# Shaping a minibinder against a response regulator

A phenylalanine projected from a long loop of the target, a response regulator from Gammaproteobacteria, and the starting 69-residue helical minibinder closed around its ring. All structures and outcomes here were computed, not measured, with each effect on binding taken from a computational interface score.

Target sequence: MRILIAEDNDDKATALCCFIKDNFEHVLIEHAKALNTAFHKIKNHSYDLILLDMTMPSFENFDNSDIDVTLKTLAGKDLINKLAYRKILTPVIIVTAFELFGRNDNIEHINSIASELKTIHPDIVKGCVIFDVQSNNWKAALLKEINRVRYD

Starting binder: SEEEGLYRFYVELLLENYSPLLERVIREGKSEEFLRMMREQLDPEDFRVFERVFREFEREYLRERRRRQ

Structure prediction before any mutation:
Amino acid sequence: MRILIAEDNDDKATALCCFIKDNFEHVLIEHAKALNTAFHKIKNHSYDLILLDMTMPSFENFDNSDIDVTLKTLAGKDLINKLAYRKILTPVIIVTAFELFGRNDNIEHINSIASELKTIHPDIVKGCVIFDVQSNNWKAALLKEINRVRYD
Amino acid sequence: SEEEGLYRFYVELLLENYSPLLERVIREGKSEEFLRMMREQLDPEDFRVFERVFREFEREYLRERRRRQ
Repeated sequence: MRILIAEDNDDKATALCCFIKDNFEHVLIEHAKALNTAFHKIKNHSYDLILLDMTMPSFENFDNSDIDVTLKTLAGKDLINKLAYRKILTPVIIVTAFELFGRNDNIEHINSIASELKTIHPDIVKGCVIFDVQSNNWKAALLKEINRVRYD
Repeated sequence: SEEEGLYRFYVELLLENYSPLLERVIREGKSEEFLRMMREQLDPEDFRVFERVFREFEREYLRERRRRQ
């Protein structure tokens, strides 16, 4: 099973990687920290599943430049829309934290966007899991969603 | 068309999220450095459309700046 983790937070990506290795055998895990890098990997490789954060940069930082392109946006939404436009139907599970987007928006706003994407793109967005580093509740939820994608 | 859909994608992405960055890049005279680095990061099809959107934004920005002088 080949999984892409699209996530710019290193601690969260490590936690997801450890979770996958603890619960599944024969898994190849790859990581992308921006929309553009994630899309490039998806275009050039066949993934069975994408674990996608809703907020991350659209572009990777530039080496040897003071131009900073790493503004965090709702790039997870943009990636899903780009996959849909390109008719790439790789299954996506959204894994989002209690991080607020914009002006301290609450988790309900991000969950509303994720639910809408699941309705609009049901062939791509298969589930949404709330990631809370303070608890292990996300592990049971994510295991359920991954198994549902595998046996669907 | 496929290119028109990609154009709309980049217009929305850049103008909704990156306008302040684009203005800063242009104001600081770094447009060519910025485009060169984006060419290295983006697939050729995406870069062609990205550059088109950037140049349209640049032209409008510079026109408005001169009008105010």

That phenylalanine was the target's F59, surrounded by the binder's L14, Y18, M38, Q41, L42 and F50. Beside the loop, a target helix presented D78, K82, Y85 and R86. All substitutions were in the binder, and each mutant was compared with the working design, the best so far.

## E33Q

E33, in the binder's second helix, hydrogen-bonded to target S65 and lay against I67, close to the like charge of D66. The glutamine mutant scored below the starting design. Q33 hydrogen-bonded to D66 instead of S65, while binder F34 and M38 lost touch with target F62. Those losses may have outweighed any relief of repulsion.

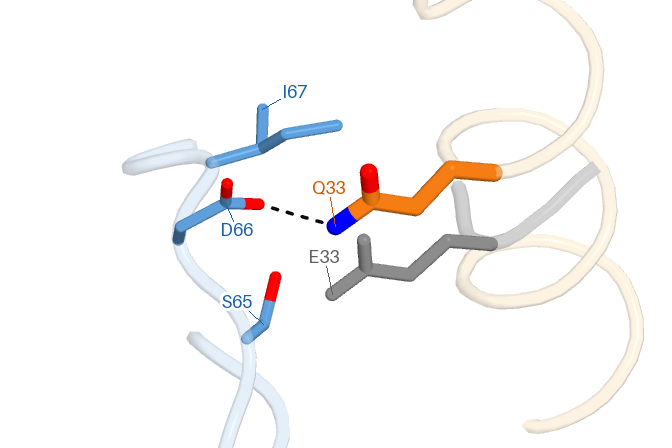
E33Q beside target S65, D66 and I67, with the old side chain gray, the new one orange and target residues blue. Dashes in these pictures mark polar contacts in a single prediction; the text counts only contacts that most of the models share.

## G5E and L6E

In the first helix, G5 grazed target Y85, and L6 only brushed K82 and Y85. The double substitution was computed to be favorable and became the working design. Both glutamates rested against Y85, and E6 also hydrogen-bonded to it and formed salt bridges with K82 and R86. Covering the ring and complementing the positive charges could each have helped.

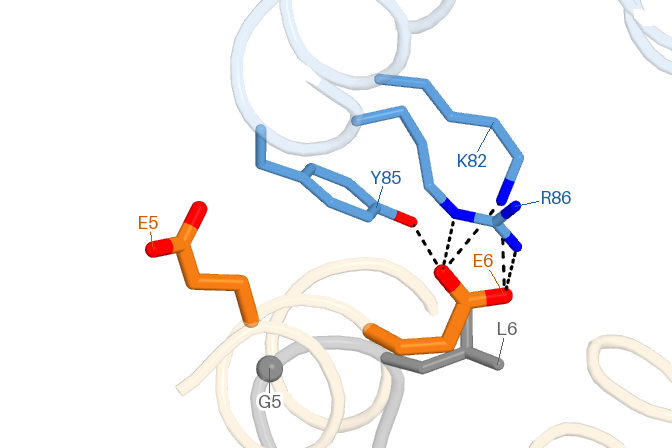
G5E and L6E with target K82, Y85 and R86.

## L13A and V25I

Further along that helix, L13 lay against target S58 and F59, while V25 just reached I67. This mutant scored far below the working design, and no reliable binding mode emerged. Shortening L13 could have left a gap, but either substitution might have been responsible.

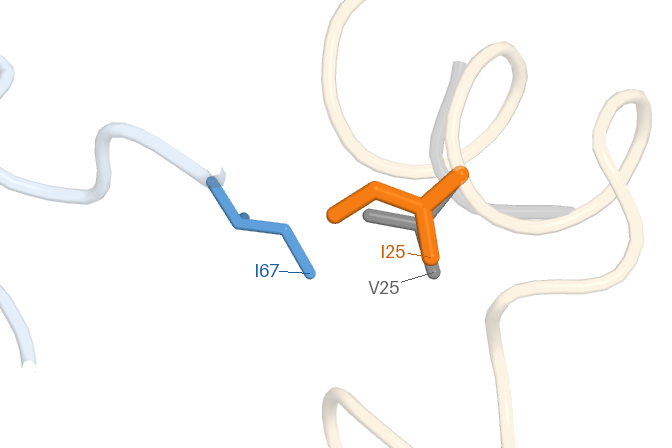
V25I overlaid on the earlier pose, near target I67.

## L13S

Here L13, the neighbor of target S58 and F59, was changed alone. The serine mutant was expected to be a much weaker binder and could not be placed with confidence. A small polar side chain probably could not replace leucine's nonpolar cover over the loop.

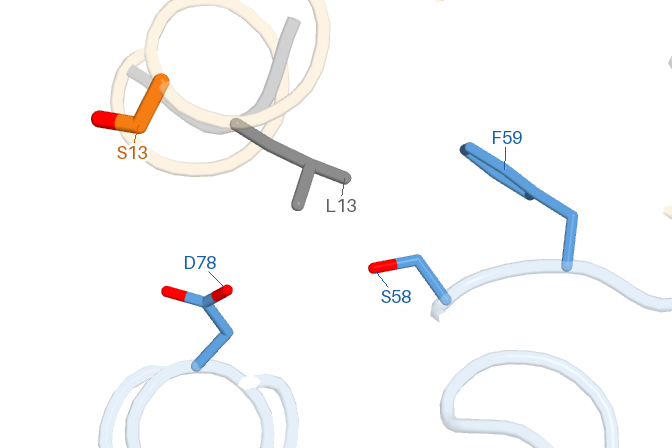
L13S overlaid on the earlier pose, with target S58, F59 and D78.

## E6P and E33N

E6 engaged target K82, Y85 and R86, and E33 contacted S65 and I67. The pair of substitutions was markedly inferior by the score. The binder shifted, leaving P6 against Y85 without salt bridges and N33 against F59. Proline may have disturbed the helix, although the shorter, neutral residue at 33 could also have contributed.

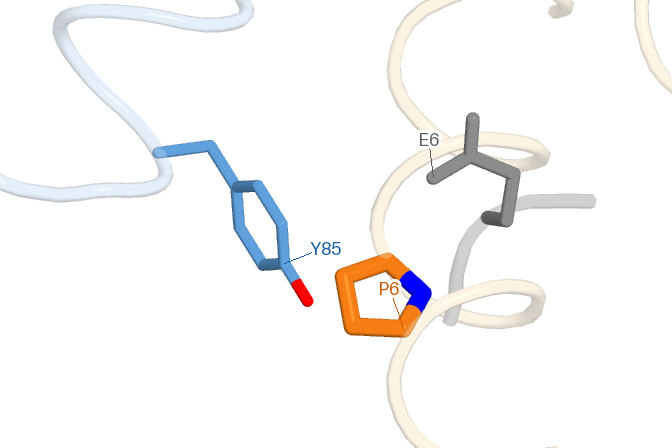
E6P beside target Y85, with the old binder laid onto the new pose.

## E5Q and F9H

E5 rested on target Y85, and F9 nestled among L35, D78, K82 and Y85. This combination was computed to be strongly unfavorable, and its placement was uncertain. Histidine's smaller, polar ring may have fitted that niche poorly, but its effect could not be separated from the lost charge at 5.

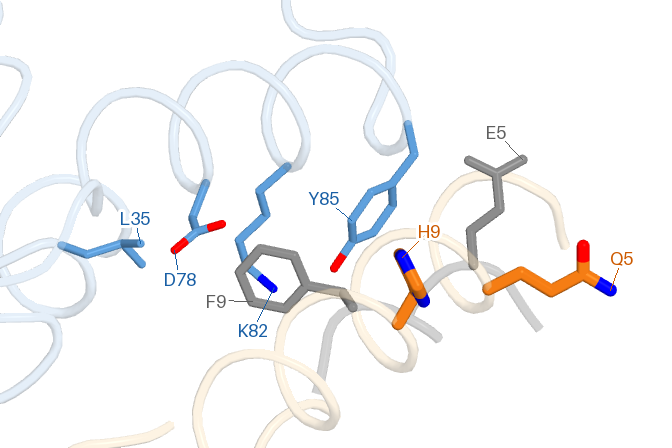
E5Q and F9H overlaid on the earlier pose, with target L35, D78, K82 and Y85.

## F9Y

This substitution added only a hydroxyl to the ring lodged among target L35, D78, K82 and Y85. The mutant scored far below the working design and gave no trustworthy complex. The niche may have lacked room, or a hydrogen-bond partner, for the extra group.

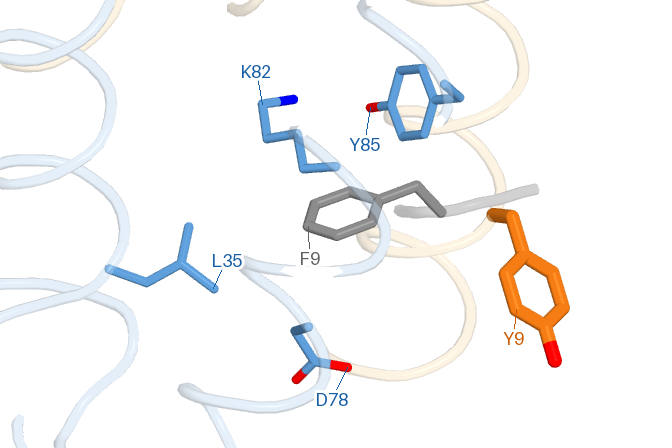
F9Y overlaid on the earlier pose, among target L35, D78, K82 and Y85.

## E6L

Restoring leucine removed the carboxylate that contacted target K82, Y85 and R86. The score was essentially unchanged, and the working design kept E6. L6 still leaned on Y85, without the polar bonds. Those bonds therefore seemed dispensable, and G5E, still present here, probably supplied much of the earlier gain.

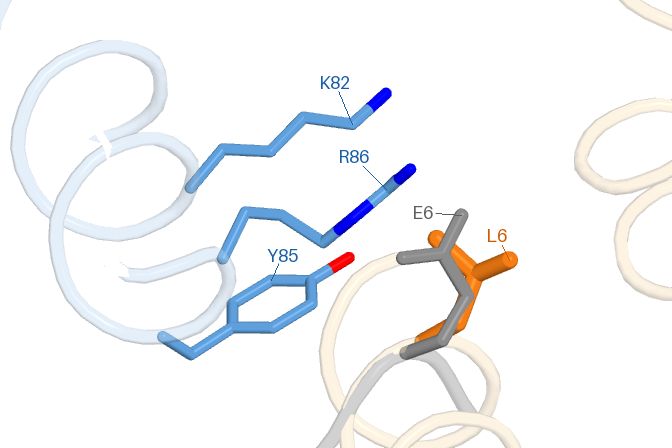
E6L with target K82, Y85 and R86.

## F9Q and M38A

F9 occupied the niche beside target L35 and Y85, while M38, in the second helix, touched F59. Together the substitutions were expected to give a far weaker binder, with no dependable pose. Each removed nonpolar surface from a different part of the interface, so either could explain the loss.

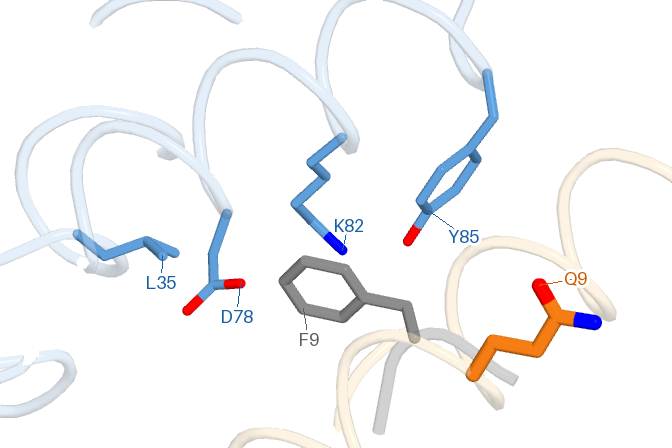
F9Q overlaid on the earlier pose, with target L35, D78, K82 and Y85.

## E45Y

E45, in the third helix, made only glancing contact with target R86 in the working design. Tyrosine was inferior by the score. Its contact with R86 was just as marginal, so the contacts offered little explanation, though a longer-range attraction to the arginine may have been lost.

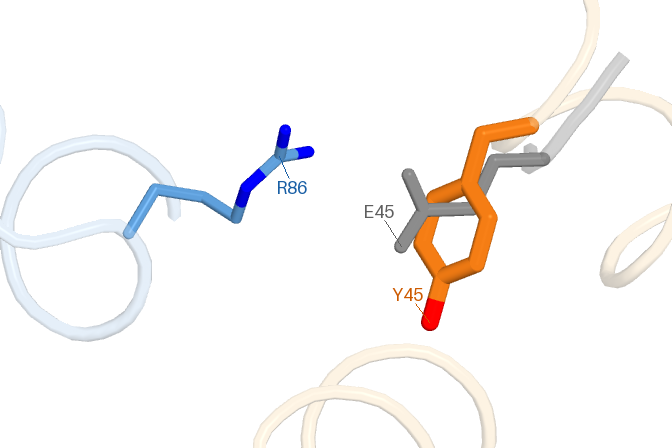
E45Y near target R86.

## L21I and D43S

L21 lay against target V69, and D43, in the loop before the binder's third helix, formed a salt bridge with target K43. The mutant scored well below the working design and had no convincing placement. Isoleucine's branching near the backbone, the missing charge, or both could have been the cause.

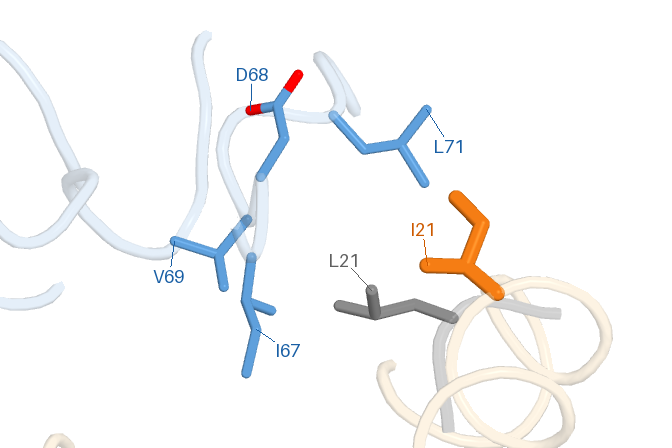
L21I overlaid on the earlier pose, with target I67, D68, V69 and L71.

## E2D and K30E

Binder E2 paired with target R86, while K30 paired with D66 and lay against I67. These substitutions were computed to be highly unfavorable, leaving the binding mode unresolved. The charge reversal facing D66 was the likelier cause, though this mutant did not isolate it.

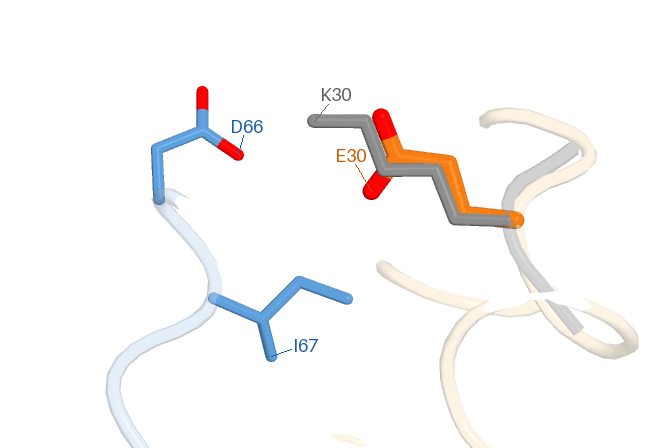
K30E overlaid on the earlier pose, with target D66 and I67.

## E6K

Lysine replaced the glutamate that bridged target K82 and R86. The mutant was expected to be a much weaker binder. K6 kept contact with Y85 but formed no salt bridges. Since neutral leucine had been tolerated, repulsion from the basic pair was a better explanation than the missing bridges.

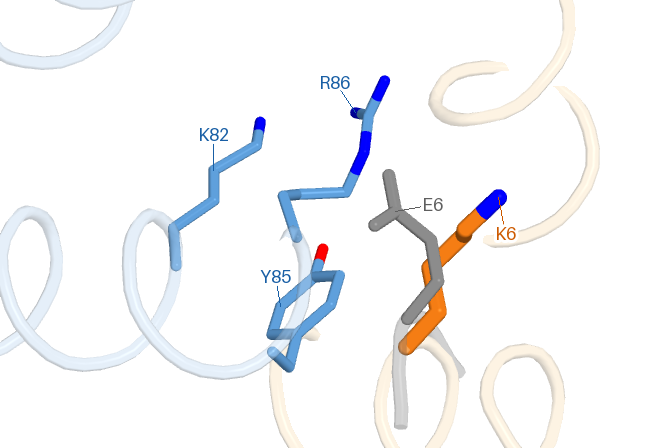
E6K with target K82, Y85 and R86.

## E6Y

A tyrosine took the place of E6 against target K82, Y85 and R86. It was far inferior by the score, and the complex could not be modelled confidently. The broad, rigid ring may have crowded a space that accepted glutamate or leucine.

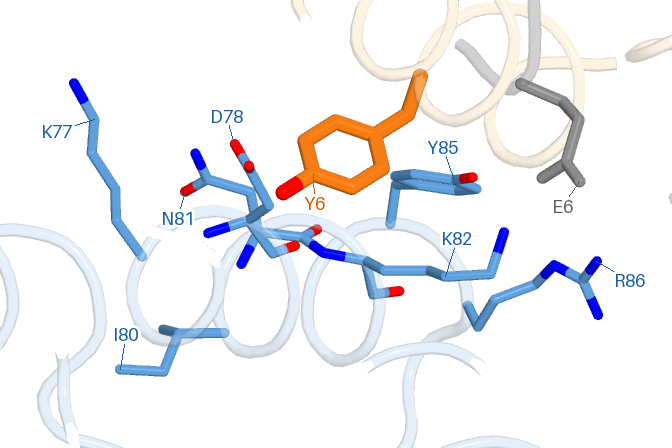
E6Y overlaid on the earlier pose, with target residues including K82, Y85 and R86.

## D43P

The loop aspartate that paired with target K43 became proline. This mutant scored far below the working design and lacked a credible pose. As with the earlier serine, the charge was gone, and proline may also have forced an unsuitable turn.

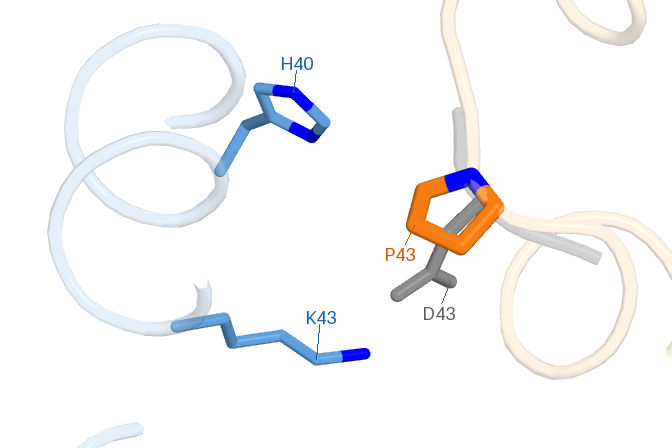
D43P overlaid on the earlier pose, with target H40 and K43.

## N17A

N17, in the first helix, rested against target T73. Alanine was computed to be strongly unfavorable. A17 made no consistent target contact, the binder moved, and binder Q41 lost its hold on F59 and F62. The asparagine may have helped set the binder's position along the loop.

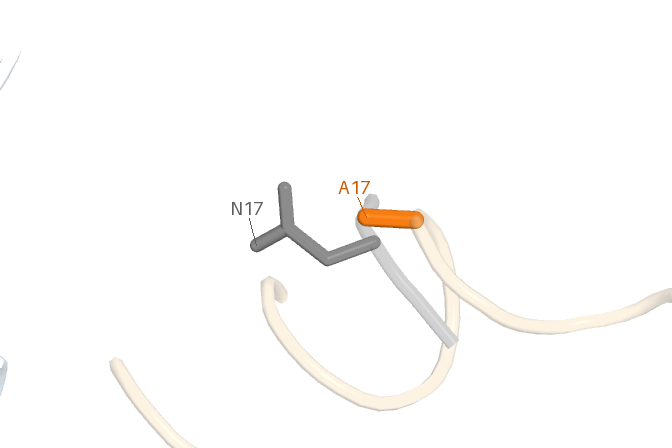
N17A, with the old binder laid onto the new pose and no target residue near enough to draw.

## V25L

V25, which only skimmed target I67, became leucine. The result was expected to be a far weaker binder, with no well-defined placement. So slight a contact could not explain this; the larger side chain, like isoleucine before it, may have disturbed the binder's own packing.

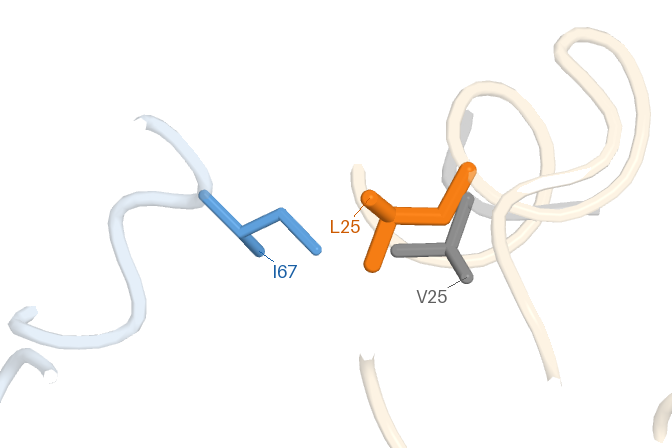
V25L overlaid on the earlier pose, near target I67.

## M37L

M37, in the second helix, stretched across target F62, S65 and I67. The leucine mutant scored above the working design and replaced it. L37 touched only F62, and binder F34 regained contact with that ring as Q41 lost it. A compact, less flexible side chain may have seated F62 better.

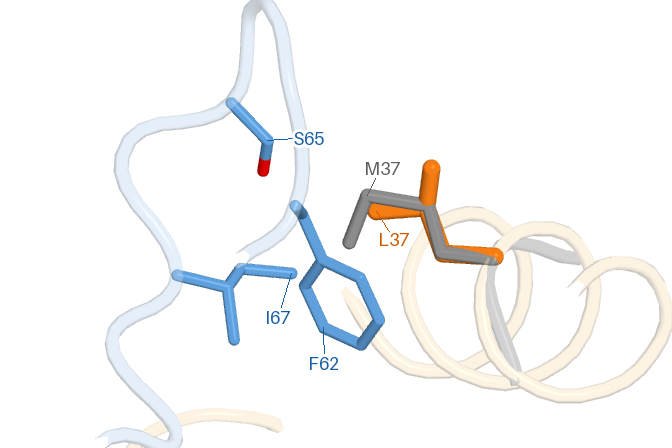
M37L with target F62, S65 and I67.

## E2D

This substitution shortened the glutamate that lay against target R86 and formed a salt bridge with it. The mutant scored about level with the working design, which kept E2. D2 made no lasting target contact, so the bridge apparently mattered little. That pointed to K30E in the earlier double mutant, although the background now included M37L.

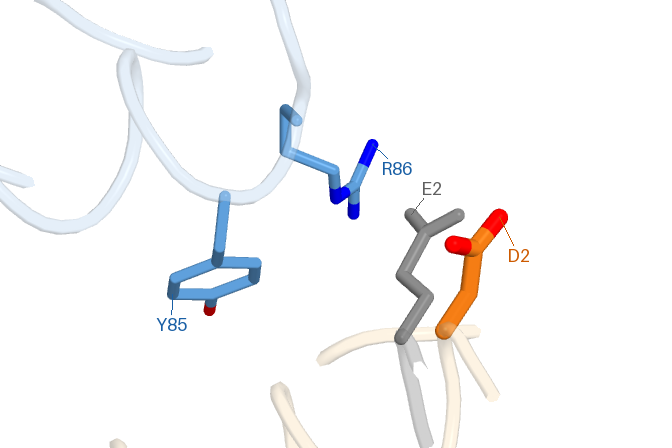
E2D near target Y85 and R86.

## The resulting design

The best design carried G5E, L6E and M37L. It scored far above the start, and its interface was predicted with confidence.

Final binder: SEEEEEYRFYVELLLENYSPLLERVIREGKSEEFLRLMREQLDPEDFRVFERVFREFEREYLRERRRRQ

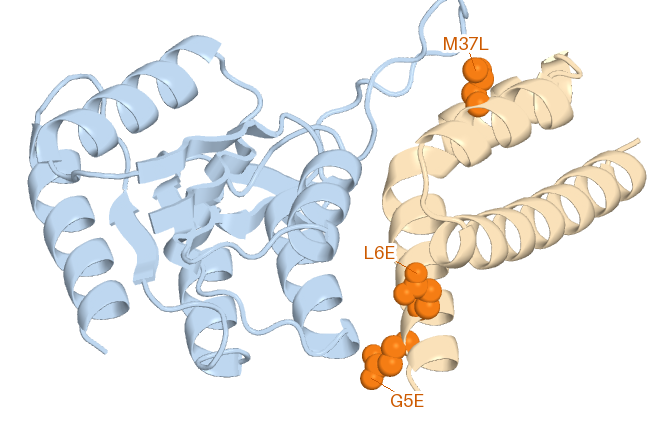
The whole final complex, with the target pale blue, the binder pale orange and side chains that differ from the start as orange spheres.

## What the target wants

The predictions favored close nonpolar packing along the target loop, with binder L13 against S58 and leucine at 37 joining F34 against F62. Binder Y18, M38, Q41, L42 and F50 enclosed F59, though none was tested alone. The predictions also favored phenylalanine at 9 beside target L35 and Y85, asparagine at 17 against T73, and valine at 25.

Around this core, the predictions favored glutamate at 5 over target Y85, glutamate or leucine at 6, and glutamates at 33 and 45. Less directly, they supported lysine at 30 facing target D66 and aspartate at 43 facing K43. Position 2 accepted either acid.

The substitutions to avoid, by the same predictions, were a positive charge or a bulky ring at 6, polar groups at 9, small residues at 13 or 17, extra bulk at 25, proline at 43 and probably an acid at 30.